Side-chain substitutions in a nanobody designed against an Hpt domain-containing protein

The target was an Hpt domain-containing protein from Gammaproteobacteria.

Target sequence: MSVIDQEHAISLLGGHEVIYKKILQKFIDSVDAGSYSFTANDVNGDFDAVARIIHSVKGVSENVGAMKVKELAVVLDQQAKDHLTNDIISGIDGYNAAMAEACNEIRQILSL

Starting nanobody, numbered sequentially rather than by antibody convention: EVQLVESGGGLVQAGGSLRLSCVASGIINDDYILAWYRQPPGNERDWVATIADGGTYYADSVKGRFTVSRDNAKNTLYLQMNSLEPEDTATYYCWDVLKNIWGQGTLVTVSS

Predicted starting complex, target first:
Amino acid sequence: MSVIDQEHAISLLGGHEVIYKKILQKFIDSVDAGSYSFTANDVNGDFDAVARIIHSVKGVSENVGAMKVKELAVVLDQQAKDHLTNDIISGIDGYNAAMAEACNEIRQILSL
Amino acid sequence: EVQLVESGGGLVQAGGSLRLSCVASGIINDDYILAWYRQPPGNERDWVATIADGGTYYADSVKGRFTVSRDNAKNTLYLQMNSLEPEDTATYYCWDVLKNIWGQGTLVTVSS
Repeated sequence: MSVIDQEHAISLLGGHEVIYKKILQKFIDSVDAGSYSFTANDVNGDFDAVARIIHSVKGVSENVGAMKVKELAVVLDQQAKDHLTNDIISGIDGYNAAMAEACNEIRQILSL
Repeated sequence: EVQLVESGGGLVQAGGSLRLSCVASGIINDDYILAWYRQPPGNERDWVATIADGGTYYADSVKGRFTVSRDNAKNTLYLQMNSLEPEDTATYYCWDVLKNIWGQGTLVTVSS
């Protein structure tokens, strides 16, 4: 089972692999800049910022083909809507692991 | 949080032109991947055009007729639509790919 479902992701862009590769590169740049990272302190301190990150990851994960990340983001997004701070915090390590796995495969796709 | 609002849709006869606007509530710049999608009546959303890293990309069905651009000073994405055909009838959406932010859509109807 592929960590990244490229065929699905490329189909969302009209089959244009060049655009898909640009999206993958921007996604990696955003991850490296910390744009999709949050901590337990962030959940307790700036909850709305964390909720926005989770919502963004839910959408972008499908567009890059990171379907495991998307599954986790869907759960986290519902927890954010329900203000379940402890559940979100408990999920951070699993989220980080899935994100790292996705990024490793995306870097291979991009020959980085 | 950036929000996107589309405008400029309406009724136009085949062969005519329209310019759609997508105004962002926050700052956008060249690091953003911004796209136009459209949803024809009774169909799924189809990719139309993307602007990324100063490059522009188009679906084959609109290439040569549609031009995507942005004005960073006005935080606005544009879609210039020329030589419109009835098949271009759809609700047009603006999308920030990495933030997973969609506008509400603007309806374009092209009559024969």

All structures and binding changes described here were computed predictions, not measurements.

1. The first mutant carried Y57F in the binder's CDR2, where the tyrosine had packed against target Val18, Ile19 and Lys22. It looked like neither a better nor a worse predicted binder than the starting sequence, which remained the parent. Phe57 kept Val18 and Ile19 and exchanged Lys22 for His16, suggesting that the hydroxyl contributed little.

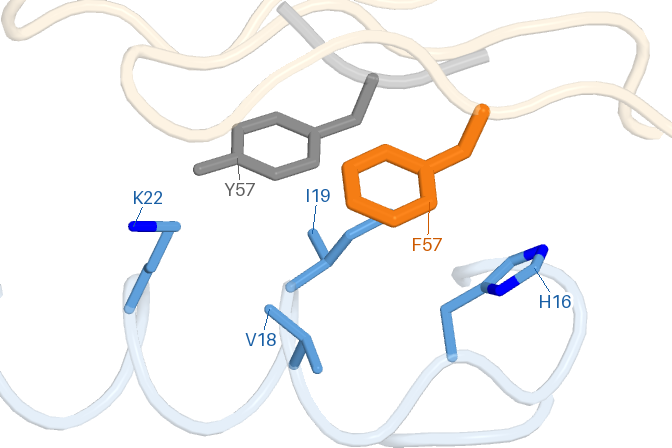
Y57F beside target His16, Val18, Ile19 and Lys22, with the old side chain in gray, the new one in orange and target residues in blue. These views use one predicted model apiece and draw its polar contacts as dashes; the description keeps to bonds found in a majority of the models.

2. Y32H replaced a CDR1 tyrosine that had no consistent contact with the target. Predicted affinity matched that of the parent sequence, and the substitution was dropped. The histidine also stayed clear of the interface, which probably explained the indifference.

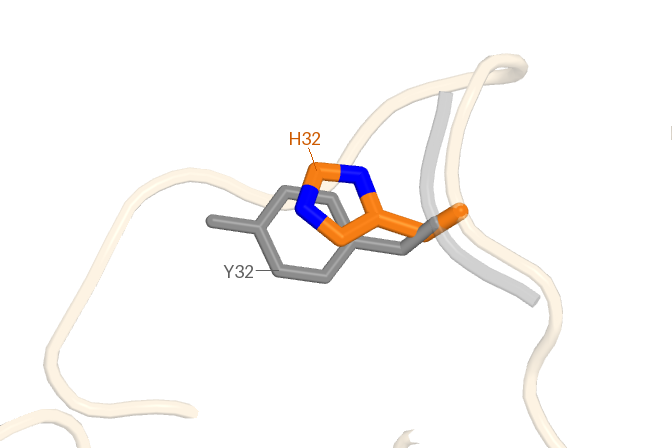
Y32H, with no target residue near enough to be drawn.

3. A52V enlarged a CDR2 alanine that only grazed target Lys22. With it in place, the target was predicted to be engaged far better, and this mutant became the parent sequence. Val52 packed against both Lys22 and Lys26. Lysine has a long hydrocarbon stem beneath its charged tip, and the branched valine probably covered stems that alanine was too short to reach. Elsewhere, binder Asn100 gained contacts with target His55, while binder Leu98 lost target Phe27.

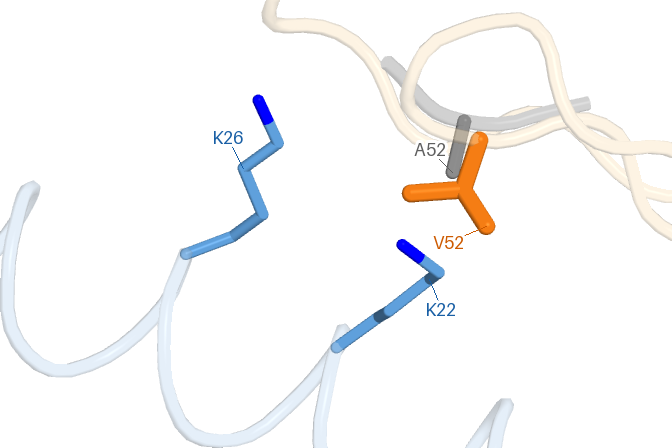
A52V with target Lys22 and Lys26.

4. W95D exchanged a CDR3 tryptophan, which rested on target Asn63, for a small acidic residue. The mutant looked like a better binder in the prediction and was carried forward with A52V. Asp95 made no lasting contact with the target, so the contacts did not explain the gain. A bulky ring beside the polar Asn63 was evidently dispensable.

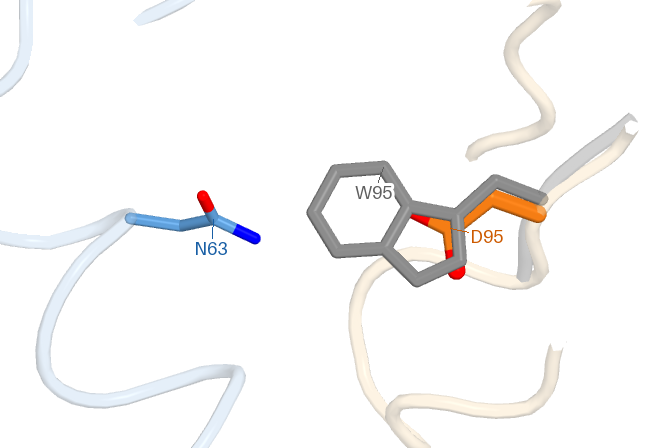
W95D with target Asn63.

5. D31S altered a CDR1 aspartate whose backbone was hydrogen-bonded to target Lys26. Computed affinity was about level with that of the parent sequence, which was retained. Ser31 made the same bond, as expected of an interaction that used the main chain.

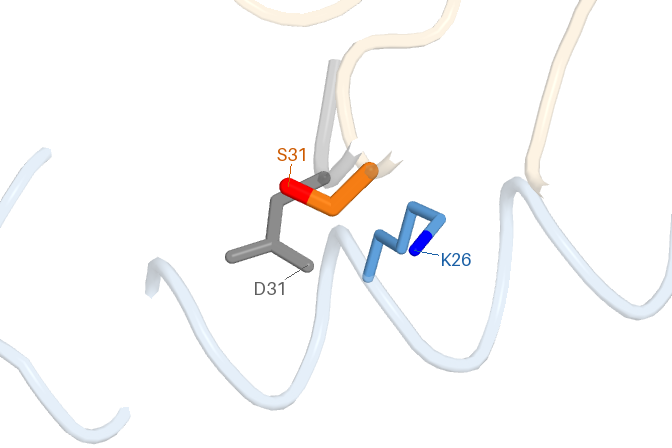
D31S with target Lys26.

6. L98E put a charge in CDR3, where the leucine lay against target Lys26 and, in some models, Phe27, and made a backbone hydrogen bond to Tyr36. The target was predicted to be engaged far worse than by the parent sequence, and the mutant was discarded. Glu98 retained only the packing on Lys26, and binder Asp53 lost its salt bridge to that lysine. A carboxylate was probably ill suited to this partly aromatic site, despite the positive charge nearby.

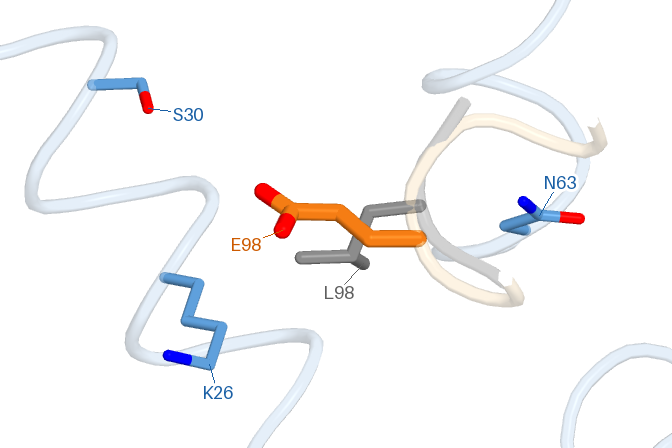
L98E with target Lys26, Ser30 and Asn63, the old binder superimposed on the new pose.

7. I33Y introduced an aromatic ring in CDR1, where the isoleucine packed on target Ile23 and Lys26. The mutant looked like a far worse predicted binder than the parent sequence and was not kept. Tyr33 touched the same residues, so the penalty was not a simple loss of partners. The longer, flat side chain may have fitted poorly in a space suited to a compact aliphatic one.

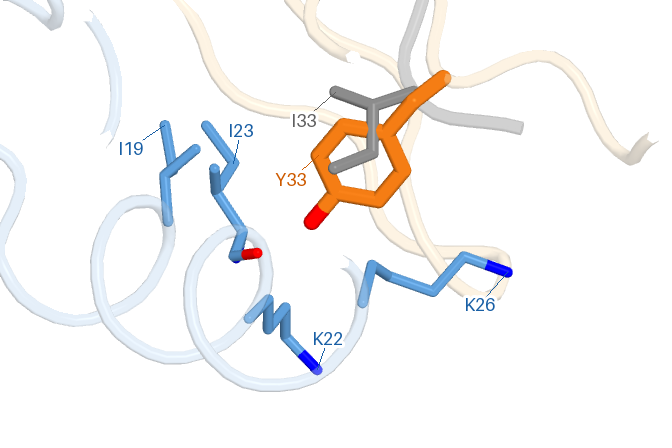
I33Y with target Ile19, Lys22, Ile23 and Lys26.

8. I33S placed a small polar residue at the same site against target Ile23 and Lys26. Predicted affinity fell sharply, and the parent sequence stood. Ser33 lost Ile23 and scarcely reached Lys26. Taken with the tyrosine mutant, this suggested that the position needed hydrophobic bulk of a particular size and shape.

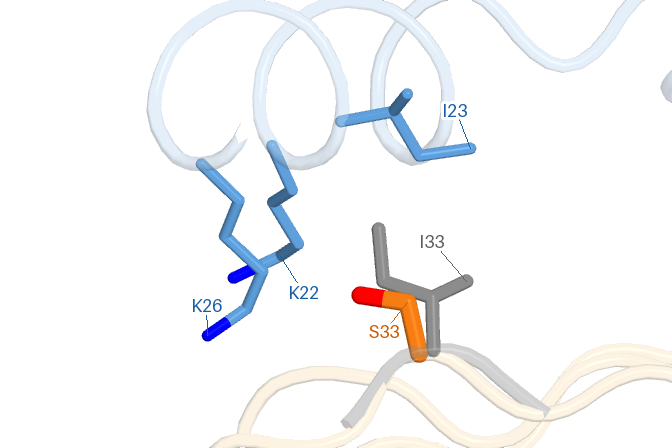
I33S with target Lys22, Ile23 and Lys26.

9. D53N removed the charge from a CDR2 aspartate that formed salt bridges with target Lys22 and Lys26. The modelled engagement was worse than with the parent sequence, so the aspartate stayed. Asn53 only brushed Lys26, and a new salt bridge from binder Asp31 to that lysine did not make up the difference. Because asparagine is nearly the same shape as aspartate, the loss pointed to the charge itself.

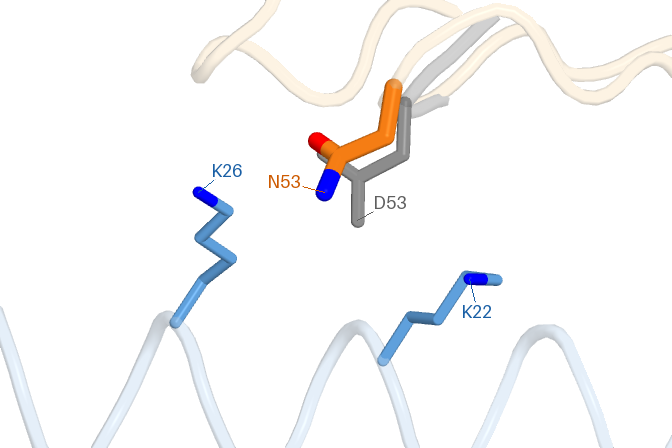
D53N with target Lys22 and Lys26.

10. K99R exchanged one basic residue for another in CDR3, where the lysine's backbone was hydrogen-bonded to target Ser56. The mutant looked like a better predicted binder and became the parent sequence, now carrying A52V, W95D and K99R. Arg99 preserved the backbone bond, and the only added contact was between binder Glu1 and target Arg52. The arginine gained no partner of its own, leaving the cause uncertain.

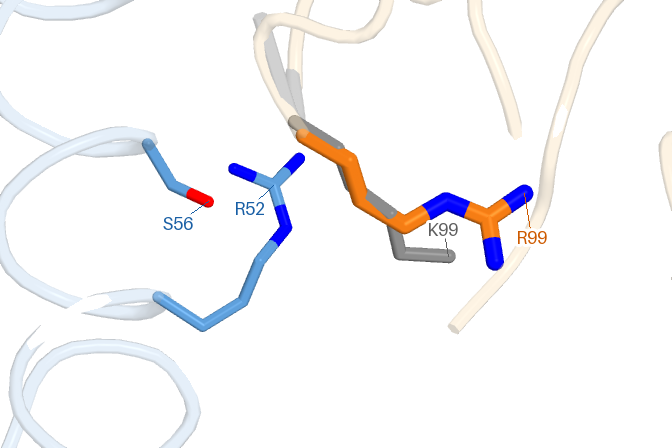
K99R with target Arg52 and Ser56.

11. D30E lengthened a CDR1 aspartate whose backbone was hydrogen-bonded to target Lys26. Expected affinity was essentially unchanged, and the parent sequence was kept. Glu30 made only marginal contact with Lys26, which suggested that the original bond was a minor part of the interface.

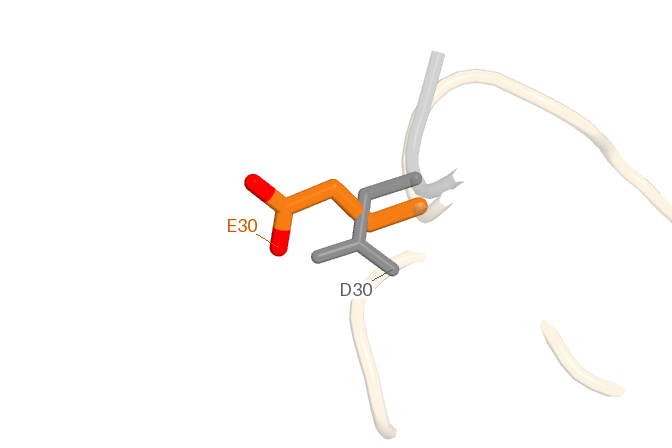
D30E, for which no target residue lay close enough to be shown.

12. D53Y substituted a large aromatic residue for the binder aspartate that bridged target Lys22 and Lys26. The target was predicted to be engaged far worse, and the substitution was rejected. The complex could not be modelled with confidence, so no new contacts could be assigned. Loss of the charge, perhaps compounded by crowding, was a plausible cause.

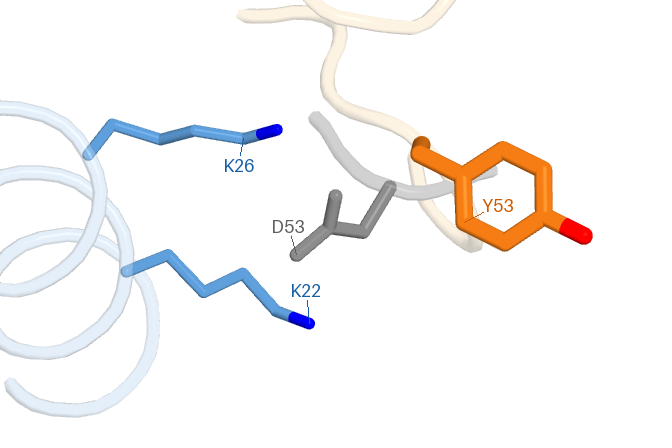
D53Y with target Lys22 and Lys26.

13. D53G removed that side chain altogether, and with it the carboxylate held between target Lys22 and Lys26. The mutant looked like a worse binder than the parent sequence in the prediction and was set aside. Gly53 had no persistent target contact, although binder Tyr57 now packed on Lys22. As with asparagine, the missing salt bridges were the likely cost.

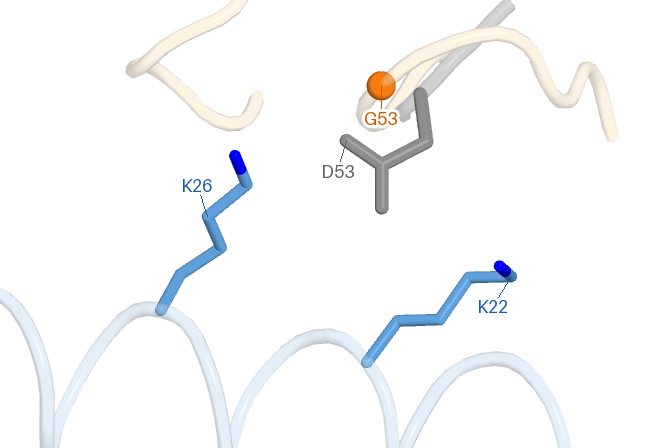
D53G with target Lys22 and Lys26.

14. I33R brought a long, positively charged side chain to the CDR1 position that packed on target Ile23 and Lys26. Predicted affinity decreased greatly, and the parent sequence was unchanged. No reliable binding arrangement emerged. Arginine would presumably have been both a poor partner for Ile23 and repelled by the target's lysines.

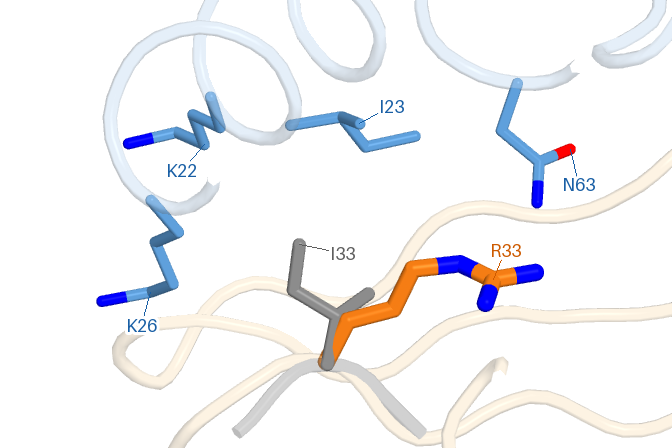
I33R superimposed on the earlier design's pose, with target Lys22, Ile23, Lys26 and Asn63.

15. N100Y replaced a CDR3 asparagine that hydrogen-bonded to both the backbone and side chain of target His55 and packed on His55, Ser56 and Gly59. The computed engagement was worse than that of the parent sequence, and the mutant was dropped. Tyr100 kept the packing and made a backbone hydrogen bond to target Arg52, but the bonds to His55 disappeared. The short amide, able both to donate and to accept hydrogen bonds, probably suited this polar stretch of helix better than a ring did.

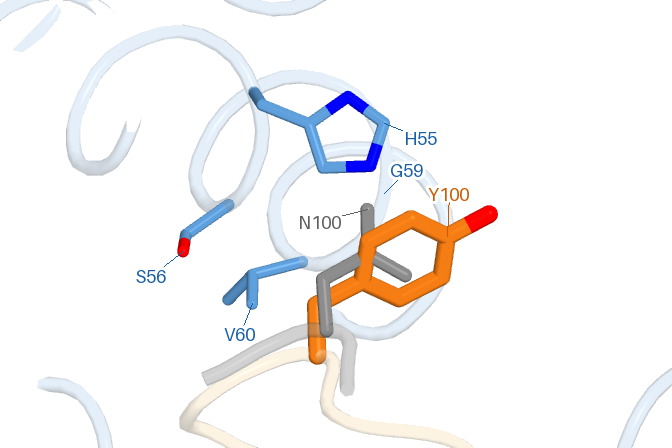
N100Y with target His55, Ser56, Gly59 and Val60.

16. D31L made a CDR1 position hydrophobic where, in the current parent sequence, the aspartate lay just within reach of target Lys26. The mutant looked like a worse predicted binder and was not adopted. Leu31 made equally slight contact, so the contacts offered no explanation. Since serine had been tolerated, an exposed hydrophobic group was a likelier cause than the lost charge.

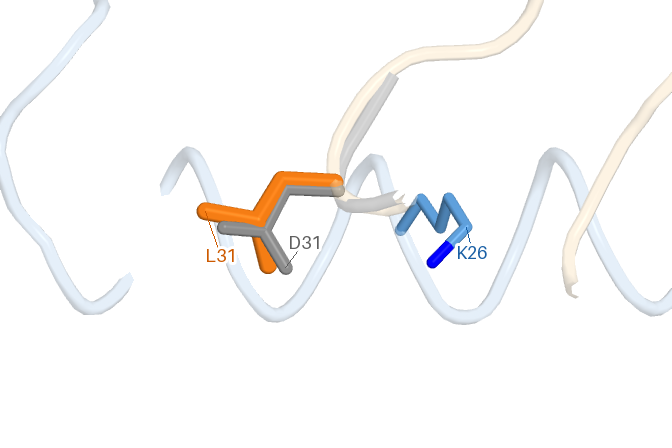
D31L with target Lys26.

17. L98I moved the branch point of the CDR3 leucine that packed on target Lys26 and bonded through its backbone to Tyr36. Modelled affinity decreased relative to the parent sequence, which was retained. Ile98 preserved both interactions, but binder Val52 lost its packing on Lys26. Branching closer to the backbone may have shifted the fit around that lysine, implying that shape mattered here as well as hydrophobicity.

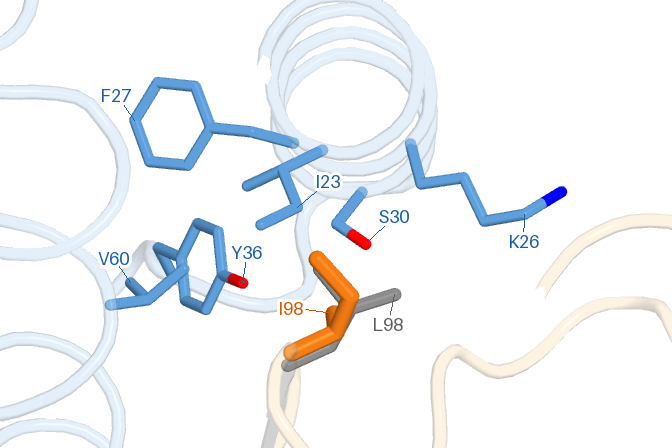
L98I with target Ile23, Lys26, Phe27, Ser30, Tyr36 and Val60.

18. D53S put a short hydroxyl side chain in place of the binder aspartate paired with target Lys22 and Lys26. The target was predicted to be engaged far worse than by the parent sequence, and the mutant was discarded. Ser53 only skimmed Lys22, while binder Val52 lost its packing on Lys26 and binder Asn100 its packing on His55. Every neutral replacement had fared worse, consistent with a need for the charge, though this did not explain why serine cost more than glycine.

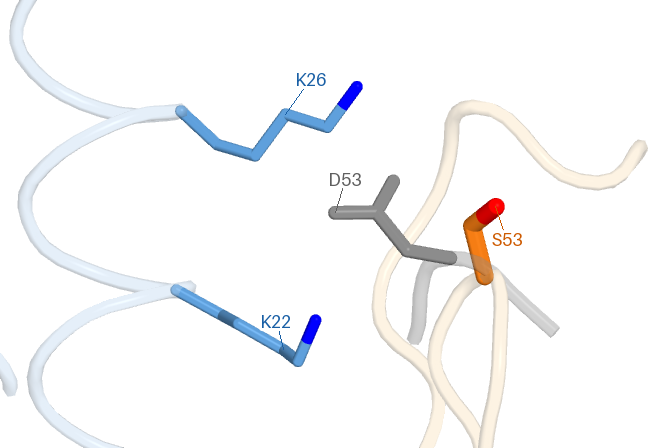
D53S with target Lys22 and Lys26.

19. Y57T shortened the CDR2 residue that lay on target Val18 and Ile19. The mutant looked like neither a better nor a worse predicted binder, and the parent sequence remained. Thr57 hydrogen-bonded to the backbone of target Leu13 and packed on His16 and Ile19. Binder Val52 gained contact with Ile19, whereas binder Trp47 and Thr50 lost it, and binder Tyr58 lost its backbone bond to His16. These gains and losses appeared to cancel.

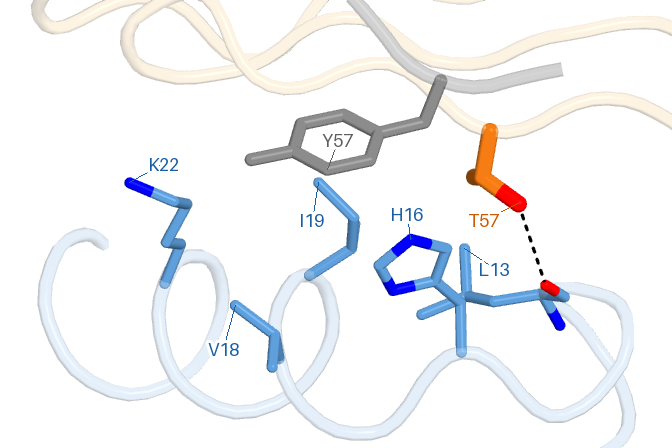
Y57T with target Leu13, His16, Val18, Ile19 and Lys22.

The best design combined A52V, W95D and K99R. Its interface was modelled with confidence, and it was predicted to bind far better than the starting nanobody.

Final sequence: EVQLVESGGGLVQAGGSLRLSCVASGIINDDYILAWYRQPPGNERDWVATIVDGGTYYADSVKGRFTVSRDNAKNTLYLQMNSLEPEDTATYYCDDVLRNIWGQGTLVTVSS

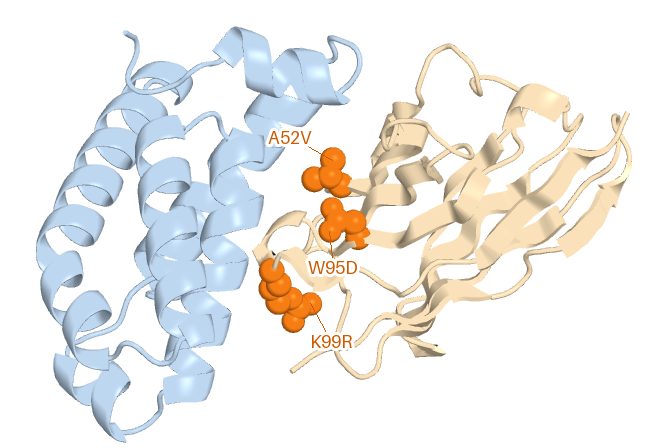
The final complex, with the target in pale blue, the binder in pale orange and the side chains that differ from the start as orange spheres.

The predictions favored a binder that met both the charged tips and the hydrocarbon surfaces around target Lys22, Ile23 and Lys26. This called for an acidic residue at binder position 53, a small branched hydrophobe at 52, isoleucine at 33 and leucine at 98. On the target helix bearing His55 and Ser56, they favored the hydrogen-bonding asparagine at binder position 100 and arginine over lysine at 99. Aspartate was preferred to tryptophan at 95, although the reasons at 95 and 99 remained unclear. Binder Trp47 and Thr50 covered the area around target Ile19 but were never varied, while binder positions 30, 32 and 57 tolerated the substitutions tried. The changes to avoid, according to the predictions, were neutralizing position 53, placing charge at 33 or 98, altering the size or branching of those two hydrophobes, and introducing an aromatic ring at 100 or a hydrophobe at 31.